Researcher: Which surface does this antibody Fv cover?

Modeller: A largely polar patch of helix, strand and loop on a phage tail collar domain-containing protein from the Terrabacteria group. Nothing here is measured; structures and outcomes are both computed predictions.

Researcher: The target is: MDCFIGQIELFPYNFVPQDWIACEGQLLQINANQALYSLLGARYGGNGSTTFGIPNLRGAEPVPGMIYCMALVGLYPMRS

The starting Fv is: VH: QVQLQQSGPDVVRPGVSVKISCKGSGYTFTKSAMHWVKQSHAKSLEWIGVILILINDAKYNQKFKGKAAITVDKSSSTAYLELARLTSEDSAIYYCASDVGLDPMAYWGQGTSVTVSS VL: DIVLTQSPATLSVTPGDSVSLSCRASQTAENFLHWYQQKSHESPRLLIKYATTRFSGIPSRFSGSGSGTDFTLSINSVETEDFGMYFCQQDYGSPLTFGAGTKLELK

This is the structural model for those sequences.
């Protein structure tokens, strides 16, 4: 089963799955994440030229120890 | 081996446009970003802009909006810098420089000299 | 714009000397600060990325330190092939900016 690029999931693991990133407000390089950038732009931070940000969801977890993660790889969500 | 090969030098009159090419090889061209950098005779370096090649999205230093246009031809692995309405202030060496992976401007072309003379 | 101020403008040294080149940012660049070398009539060459990490193939005599607004490039035991210009560059903010450079030259 594929996921969409940028899809956010709540995981009960003590690790971040391969091809996912924890949603902690970090900056990513656009050149390595161009498809994700086309979806998010710089709305969560970054310089909008070489870096962009992802959401910070630390502390929003419904259960302590769970992790919100964002998919870096997957299907591009097309608009209808 | 990563290589960026730029077009040769240009001597042009004021008011004309020039288009500089930069061909990349030895890496996955579309999984990269291409920067353009101006170096004047005072040796200062100015960032012109960057093109995100996969999504064909160009971003510019505000100082160069209206002066510079950055484009890419993915099929030939070639990026272009077009400079409009040239004046003597545009005389410089112009470099392409590629971000590959997490290596910022890790690979540079040999530079293209542009001379604007009356 | 984040202005990068490099000092000194010129360093005159003898091979074997150890030197430090300074780069100060007008506002924080965090660790998004990179160092480039440009020898006479050559293209710039990446030395140090993200303030402290040597790029592949760069000799260990080059090292970088600092974060935020104060950054240093150190060359331990300068060799004759090291003479040229050294630039810092930030990509924390847009536009990306370069310092004016430090010229390293033979005394």
């Amino acid at each position: 089963m594929d996921c969409f690029i940028g899809q956010i999931e709540l995981f009960p693991y003590n690790f971040v799955p391969q091809d996912w990133i924890a949603c902690e407000g970090q900056l990513l390089q656009i050149n390595a994440n161009q498809a994700l950038y086309s979806l998010l732009g710089a709305r969560y931070g970054g310089n909008g030229s070489t870096t962009f940000g992802i959401p910070n969801l630390r502390g929003a977890e419904p259960v302590p120890g769970m992790i919100y993660c964002m998919a870096l790889v997957g299907l591009y969500p097309m608009r209808s | 081996q990563v290589q960026l090969q730029q077009s040769g030098p240009d001597v042009v009159r004021p008011g004309v446009s020039v288009k500089i090419s930069c061909k990349g090889s030895g890496y996955t061209f579309t999984k990269s970003a291409m920067h353009w950098v101006k170096q004047s005779h005072a040796k200062s370096l100015e960032w012109i802009g960057v093109i995100l090649i996969l999504i064909n999205d160009a971003k510019y230093n505000q100082k160069f909006k209206g002066k510079a246009a950055i484009t890419v031809d993915k099929s030939s692995s070639t990026a272009y810098l077009e400079l409009a309405r040239l004046t003597s202030e545009d005389s410089a060496i112009y470099y392409c420089a590629s971000d590959v992976g997490l290596d910022p401007m890790a690979y540079w072309g040999q530079g293209t000299s542009v001379t604007v003379s009356s | 714009d984040i202005v990068l101020t490099q000092s000194p403008a010129t360093l005159s040294v003898t091979p074997g000397d150890s030197v430090s080149l300074s780069c100060r940012a007008s506002q924080t660049a965090e660790n998004f600060l990179h160092w480039y070398q440009q020898k006479s009539h050559e293209s710039p060459r990446l030395l140090i990325k993200y303030a402290t990490t040597r790029f592949s193939g760069i000799p260990s005599r080059f090292s970088g330190s600092g974060s935020g607004t104060d950054f240093t490039l150190s060359i331990n035991s300068v060799e004759t092939e090291d003479f040229g210009m050294y630039f810092c560059q930030q990509d924390y903010g847009s536009p990306l900016t370069f310092g004016a450079g430090t010229k390293l030259e033979l005394k």

Modeller: Numbering is sequential along each chain. Binder residues carry VH or VL; the rest are the target's. Each variant is built on, and compared with, the best design so far: the reference.

Researcher: VH Gly101 in CDR-H3 makes a backbone hydrogen bond with Asn31. Does VH Gly101Ser strengthen binding?

Modeller: Yes, predicted binding goes up, and this becomes the reference. The same bond remains, so contacts don't explain the gain; serine may stiffen the loop.

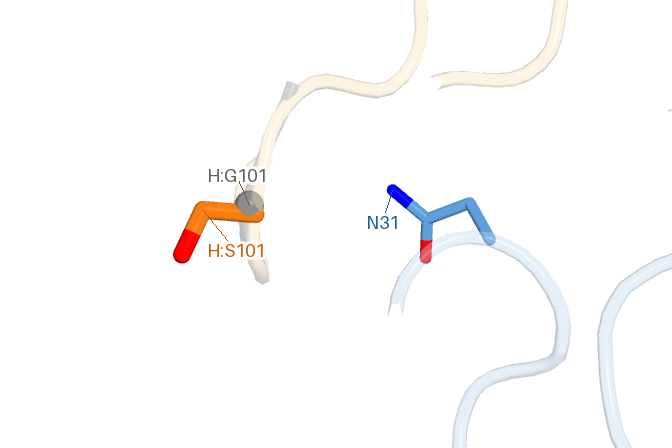
VH Gly101Ser beside Asn31, with the old side chain gray, the new orange and the target blue. Dashes in these pictures mark polar contacts in a single prediction; a bond that most other predictions lack is treated as absent in the text.

Researcher: VH Lys31 grazes Asn31 and Gln34, VH Leu54 packs against and backbone-bonds Gln34, and VL Asp91 backbone-bonds Asn47. Is binding impaired by VH Lys31Ile + VH Leu54Ile + VL Asp91His?

Modeller: Yes, severely, in the prediction. No reliable pose emerges, so the cause is unclear.

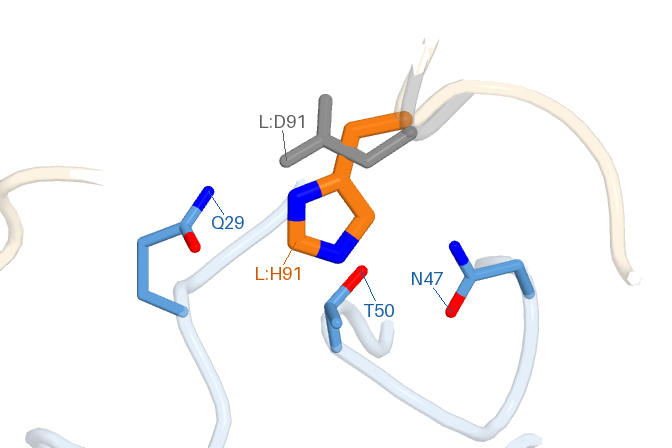
VL Asp91His, overlaid on the earlier pose, near Gln29, Asn47 and Thr50.

Researcher: VH Leu52 in CDR-H2 lies against Ile30 and Tyr37; VH Asp103 and VL Glu30 make no lasting contact. What's the likely effect of VH Leu52Phe + VH Asp103Ser + VL Glu30Asp?

Modeller: Likely no real change, so the reference stays. The ring meets Ile30, Asn31, Gln34 and Ser49, but VH Trp47 and VH Val50 lose Ser49, perhaps an even trade.

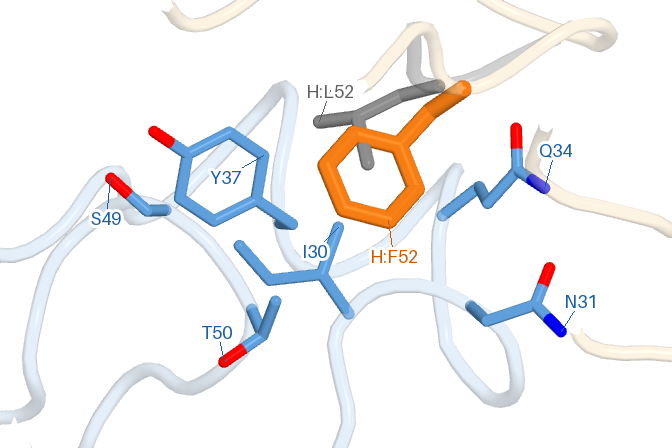
VH Leu52Phe among Ile30, Asn31, Gln34, Tyr37 and Ser49.

Researcher: VL Phe32 in CDR-L1 rests on Leu27, and VL Asp91 in CDR-L3 has its backbone bond to Asn47. Is VL Phe32Tyr + VL Asp91Glu bad news?

Modeller: No, predicted binding rises, and both carry forward. Tyrosine keeps Leu27, while glutamate adds hydrogen bonds to Gln29 and Thr50 and takes over Thr50 packing from VL Leu96. Its extra methylene plausibly supplies the reach, though neither substitution is isolated.

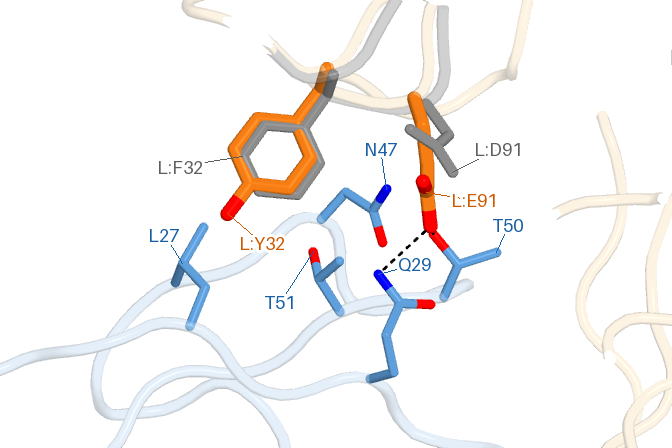
VL Phe32Tyr + VL Asp91Glu with Leu27, Gln29, Asn47 and Thr50.

Researcher: VH Ser32 and VH Ile55 backbone-bond Gln34, the latter also covering Gln34, Tyr37 and Ser38; VL Tyr32 touches Leu27. Does VH Ser32Met + VH Ile55Leu + VL Tyr32Pro improve binding?

Modeller: No, modelled binding is far worse. Leucine keeps the packing, but both those bonds disappear, as does VH Ile53's to Gln34, and proline abandons Leu27. Both chains probably lose grip.

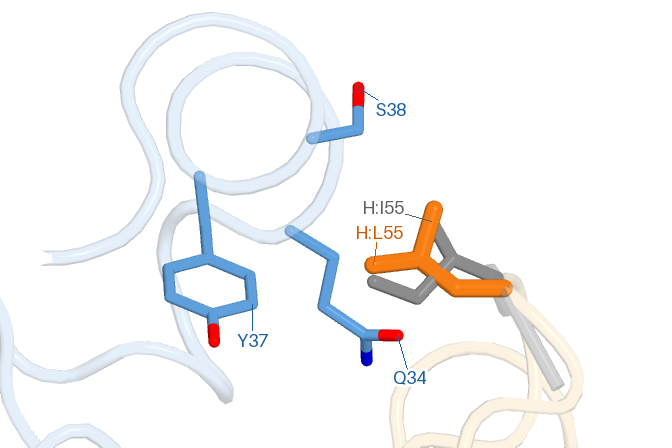
VH Ile55Leu against Gln34, Tyr37 and Ser38.

Researcher: VH Ser32 bonds Gln34, VL Glu91 bonds Gln29, Asn47 and Thr50, and VL Gly93 skims Asn47. Would you expect VH Ser32Asp + VL Glu91Asp + VL Gly93Tyr to help?

Modeller: No, it is expected to hinder engagement greatly. VH Asp32 exchanges Gln34 for Asn31, the shorter VL Asp91 keeps only Asn47, and VL Tyr93 still just skims. The lost hydrogen bonds may explain it.

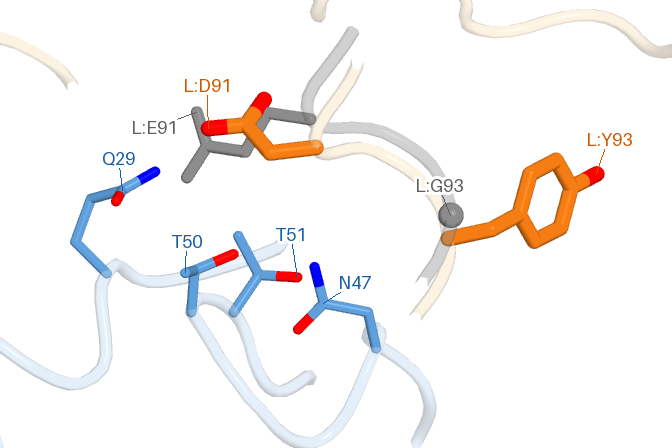
VL Glu91Asp + VL Gly93Tyr near Gln29, Asn47 and Thr50.

Researcher: VH Leu52 touches Ile30 and Tyr37, and VH Leu102 in CDR-H3 touches Gln29. Does VH Leu52Phe + VH Leu102Glu bind better?

Modeller: No, predicted binding stays about the same, and neither is kept. The ring repeats its trade, glutamate leaves Gln29, and VL Leu96 regains Thr50; gains and losses may cancel.

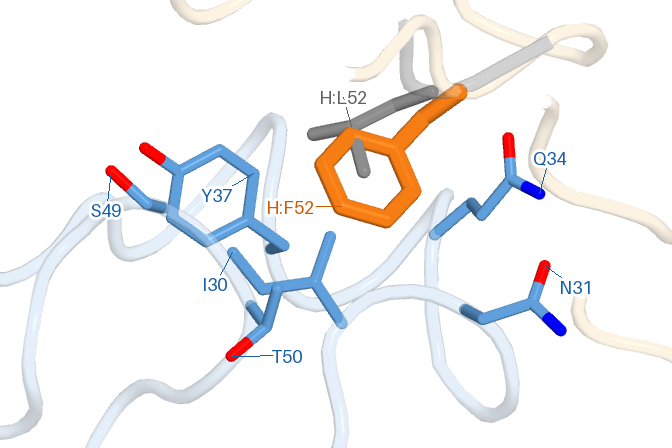
VH Leu52Phe with Ile30, Asn31, Gln34, Tyr37 and Ser49.

Researcher: In CDR-H1, VH Ser32 bonds Gln34 and VH Ala33 grazes Asn31; VH Leu52 still meets Ile30 and Tyr37. Is binding impaired by VH Ser32Asn + VH Ala33Asp + VH Leu52Phe?

Modeller: Not at all; predicted binding is enhanced, making this the reference. Asparagine keeps the Gln34 bond and adds one to Asn31, aspartate backbone-bonds and packs against Asn31, and the ring sits as in earlier variants. Together they seem to enclose Asn31, whose amide both donates and accepts hydrogen bonds.

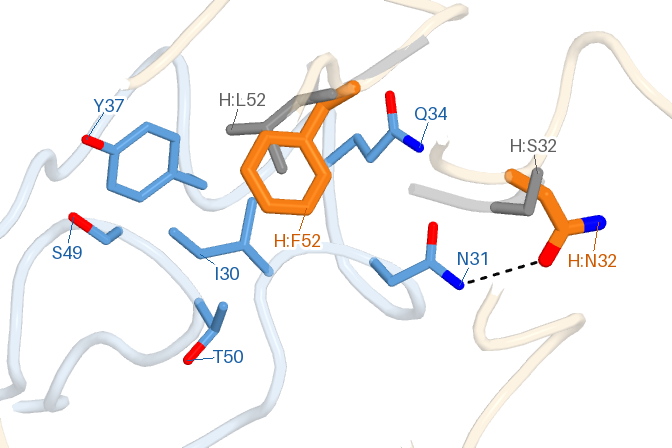
VH Ser32Asn + VH Leu52Phe around Ile30, Asn31, Gln34 and Ser49.

Researcher: VL Tyr92 only brushes Asn47. What's the likely effect of VL Tyr92Arg?

Modeller: Little change is predicted, and it isn't kept. Arginine brushes Asn47 too, suggesting a peripheral position.

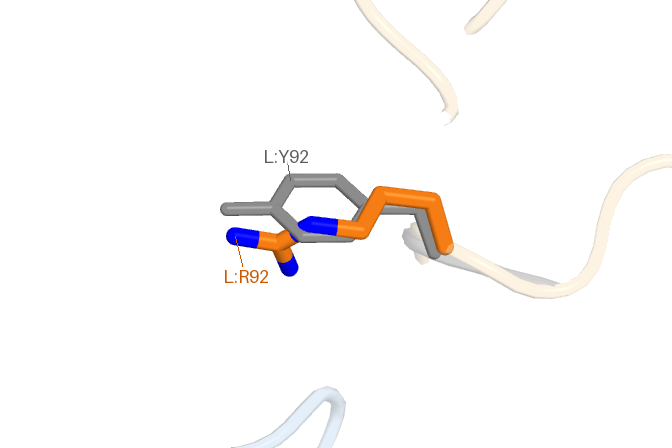
VL Tyr92Arg, with no target residue close enough to draw.

Researcher: VH Asp33 packs against and backbone-bonds Asn31. Is VH Asp33Ala bad news?

Modeller: Yes, predicted binding suffers. Alanine keeps both contacts, but VH Asn32 loses its Gln34 bond and VH Leu102 its contact with the target's Ala32. Aspartate may therefore help position the surrounding loops.

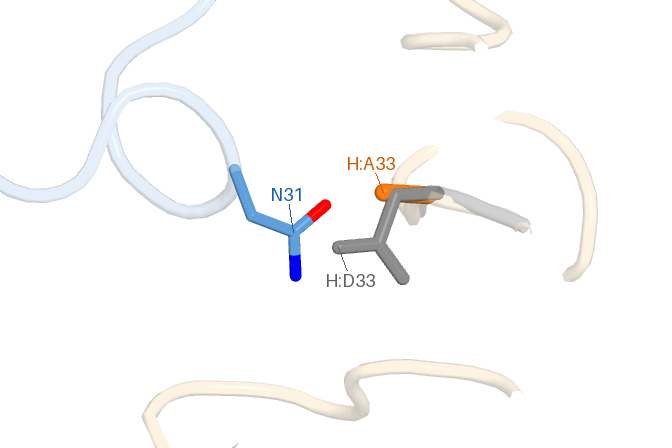
VH Asp33Ala beside Asn31.

Researcher: VH Lys59 in CDR-H2 hydrogen-bonds Tyr37 and lies along Tyr37 and Ser49. Does VH Lys59Glu improve binding?

Modeller: No, computed binding worsens. Only the Ser49 contact survives; the shorter acid apparently cannot replace lysine's long stem and amine at Tyr37.

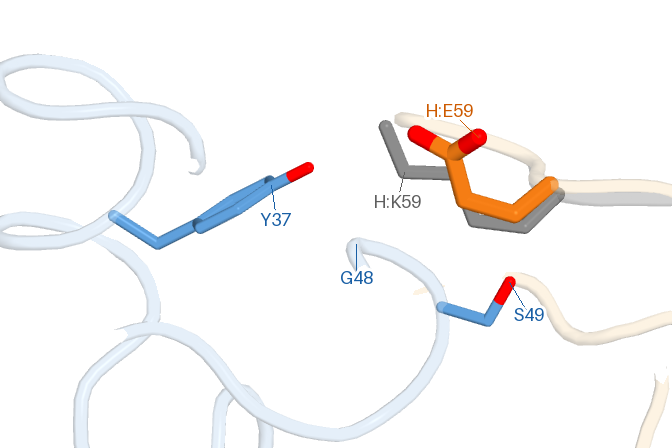
VH Lys59Glu near Tyr37, Gly48 and Ser49.

Researcher: VH Asn32 bonds Asn31 and Gln34, and VL Ser94 in CDR-L3 hydrogen-bonds Ser49. Would you expect VH Asn32Ser + VL Ser94Tyr to help?

Modeller: No, predicted engagement falls sharply, with no dependable pose. Tyrosine might crowd the target's loop, but there are no contacts to confirm that.

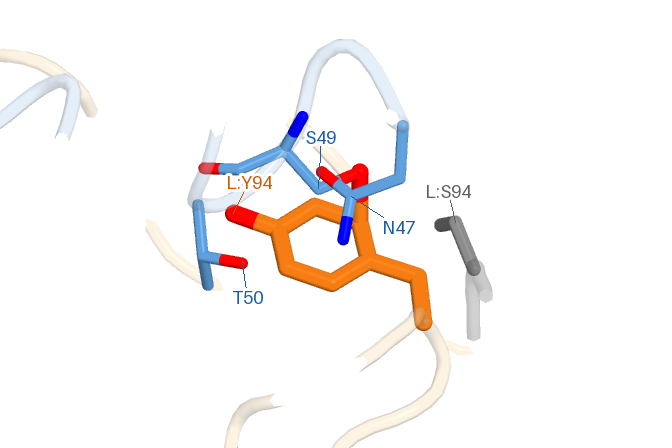
VL Ser94Tyr near Asn47, Ser49 and Thr50.

Researcher: VH Phe52 covers Ile30, Asn31, Gln34 and Ser49, VH Lys59 holds Tyr37 and Ser49, and VL Ser94 bonds Ser49. Does VH Phe52Met + VH Lys59Ile + VL Ser94Leu bind better?

Modeller: No, it is predicted to bind far worse, and its placement is uncertain. Replacing two hydrogen-bonding side chains with hydrocarbons plausibly suits this polar patch poorly.

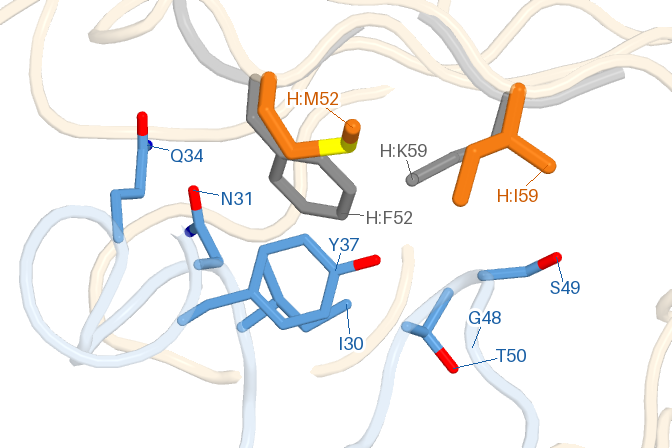
VH Phe52Met + VH Lys59Ile, overlaid on the earlier pose, near Ile30, Gln34, Tyr37 and Ser49.

Researcher: VH Asn32 and VH Asp33 hold Asn31, and VL Ser94 holds Ser49. Is binding impaired by VH Asn32Ser + VH Asp33Ala + VL Ser94Asn?

Modeller: Yes, in the prediction. VH Ser32 keeps Gln34 but loses Asn31, and VL Asn94 makes no bond to Ser49. Alanine retains its contacts yet already costs something alone, so the others' share is unclear.

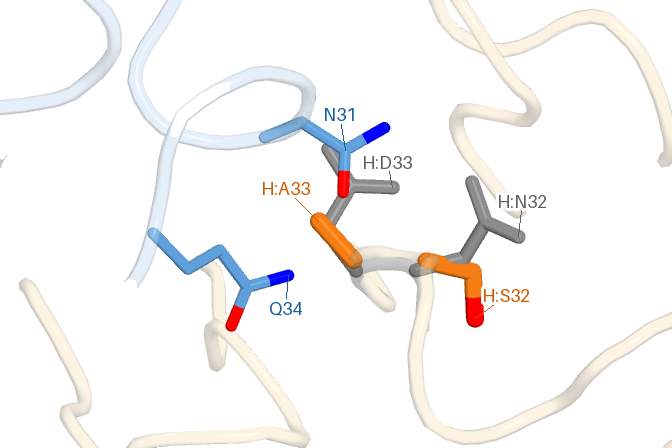
VH Asn32Ser + VH Asp33Ala beside Asn31 and Gln34.

Researcher: VH Lys59 bonds Tyr37, VH Leu102 touches Gln29 and Ala32, and VL Leu96 touches Thr50. What's the likely effect of VH Lys59Tyr + VH Leu102Ser + VL Leu96Ser?

Modeller: A large predicted loss, without a trustworthy pose. Removing the amine and shrinking both leucines could each contribute.

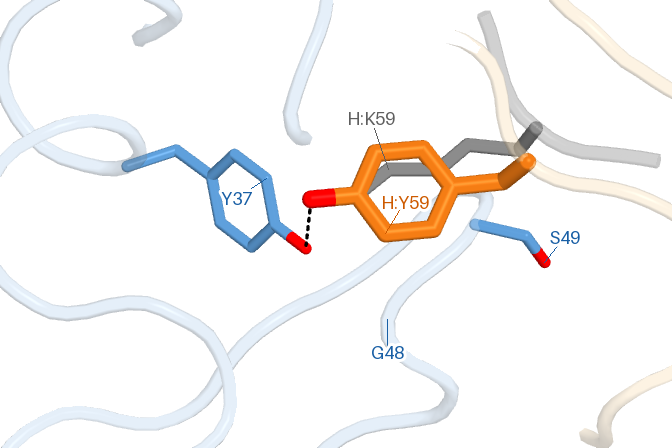
VH Lys59Tyr near Tyr37, Gly48 and Ser49.

Researcher: VH Ile53 grazes Gln34, and VH Val100 grazes Asn31. Is VH Ile53Asn + VH Val100His bad news?

Modeller: Yes, modelled binding suffers. Asparagine still grazes Gln34, histidine finds no stable partner, and VH Leu102 loses Ala32. These small changes explain little; loop shape may matter.

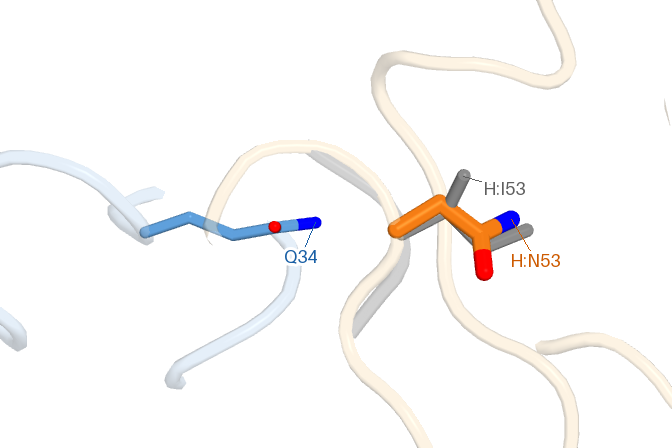
VH Ile53Asn beside Gln34.

Researcher: VH Ile53 skims Gln34, while VL Glu91 bonds Gln29, Asn47 and Thr50. Does VH Ile53Asn + VL Glu91Lys improve binding?

Modeller: No, predicted binding worsens. Asparagine still skims, but lysine makes none of those bonds. VL Tyr50 also loses Gln29, VL Tyr32 loses Leu27, and VH Ser101 loses Asn31. Swapping an acceptor for a donor probably disrupts the network, though VH Ile53Asn may contribute.

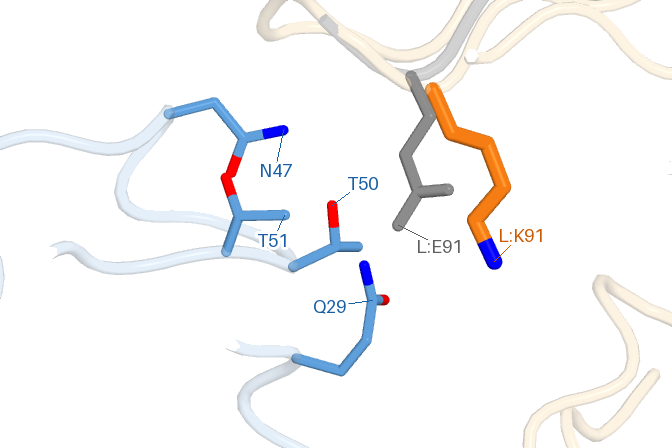
VL Glu91Lys near Gln29, Asn47 and Thr50.

Researcher: Which design is best overall?

Modeller: VH Ser32Asn + VH Ala33Asp + VH Leu52Phe + VH Gly101Ser + VL Phe32Tyr + VL Asp91Glu, predicted to bind far better than the start: VH: QVQLQQSGPDVVRPGVSVKISCKGSGYTFTKNDMHWVKQSHAKSLEWIGVIFILINDAKYNQKFKGKAAITVDKSSSTAYLELARLTSEDSAIYYCASDVSLDPMAYWGQGTSVTVSS VL: DIVLTQSPATLSVTPGDSVSLSCRASQTAENYLHWYQQKSHESPRLLIKYATTRFSGIPSRFSGSGSGTDFTLSINSVETEDFGMYFCQQEYGSPLTFGAGTKLELK

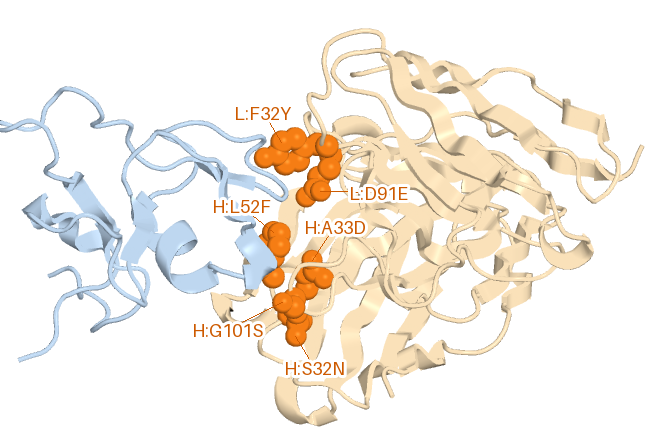
The final complex, target pale blue and binder pale orange, with substituted side chains as orange spheres.

Researcher: What does this target want from a binder?

Modeller: The predictions favor well-placed polar groups backed by packing. Around the helical Asn31 and Gln34, they favor an amide at VH 32, aspartate at VH 33 and serine at VH 101, the last two supported by single substitutions. Hydrophobic VH Phe52, VH Leu54 and VH Ile55 cover the helix, though the ring shows no independent benefit. Tyr37 is best served by lysine at VH 59.

Along the strands and loop, they favor a long acid at VL 91 for Gln29 and Thr50, a small hydroxyl at VL 94 for Ser49, and an aromatic ring at VL 32 over Leu27, with VH Leu102 and VL Leu96 packing alongside.

They disfavor glutamate at VH 59 and alanine at VH 33. On the less certain evidence of combined substitutions, they also disfavor shortening or reversing the acid at VL 91, bulk at VL 94, proline at VL 32, asparagine at VH 53, and stripping away the backbone bonds to Gln34.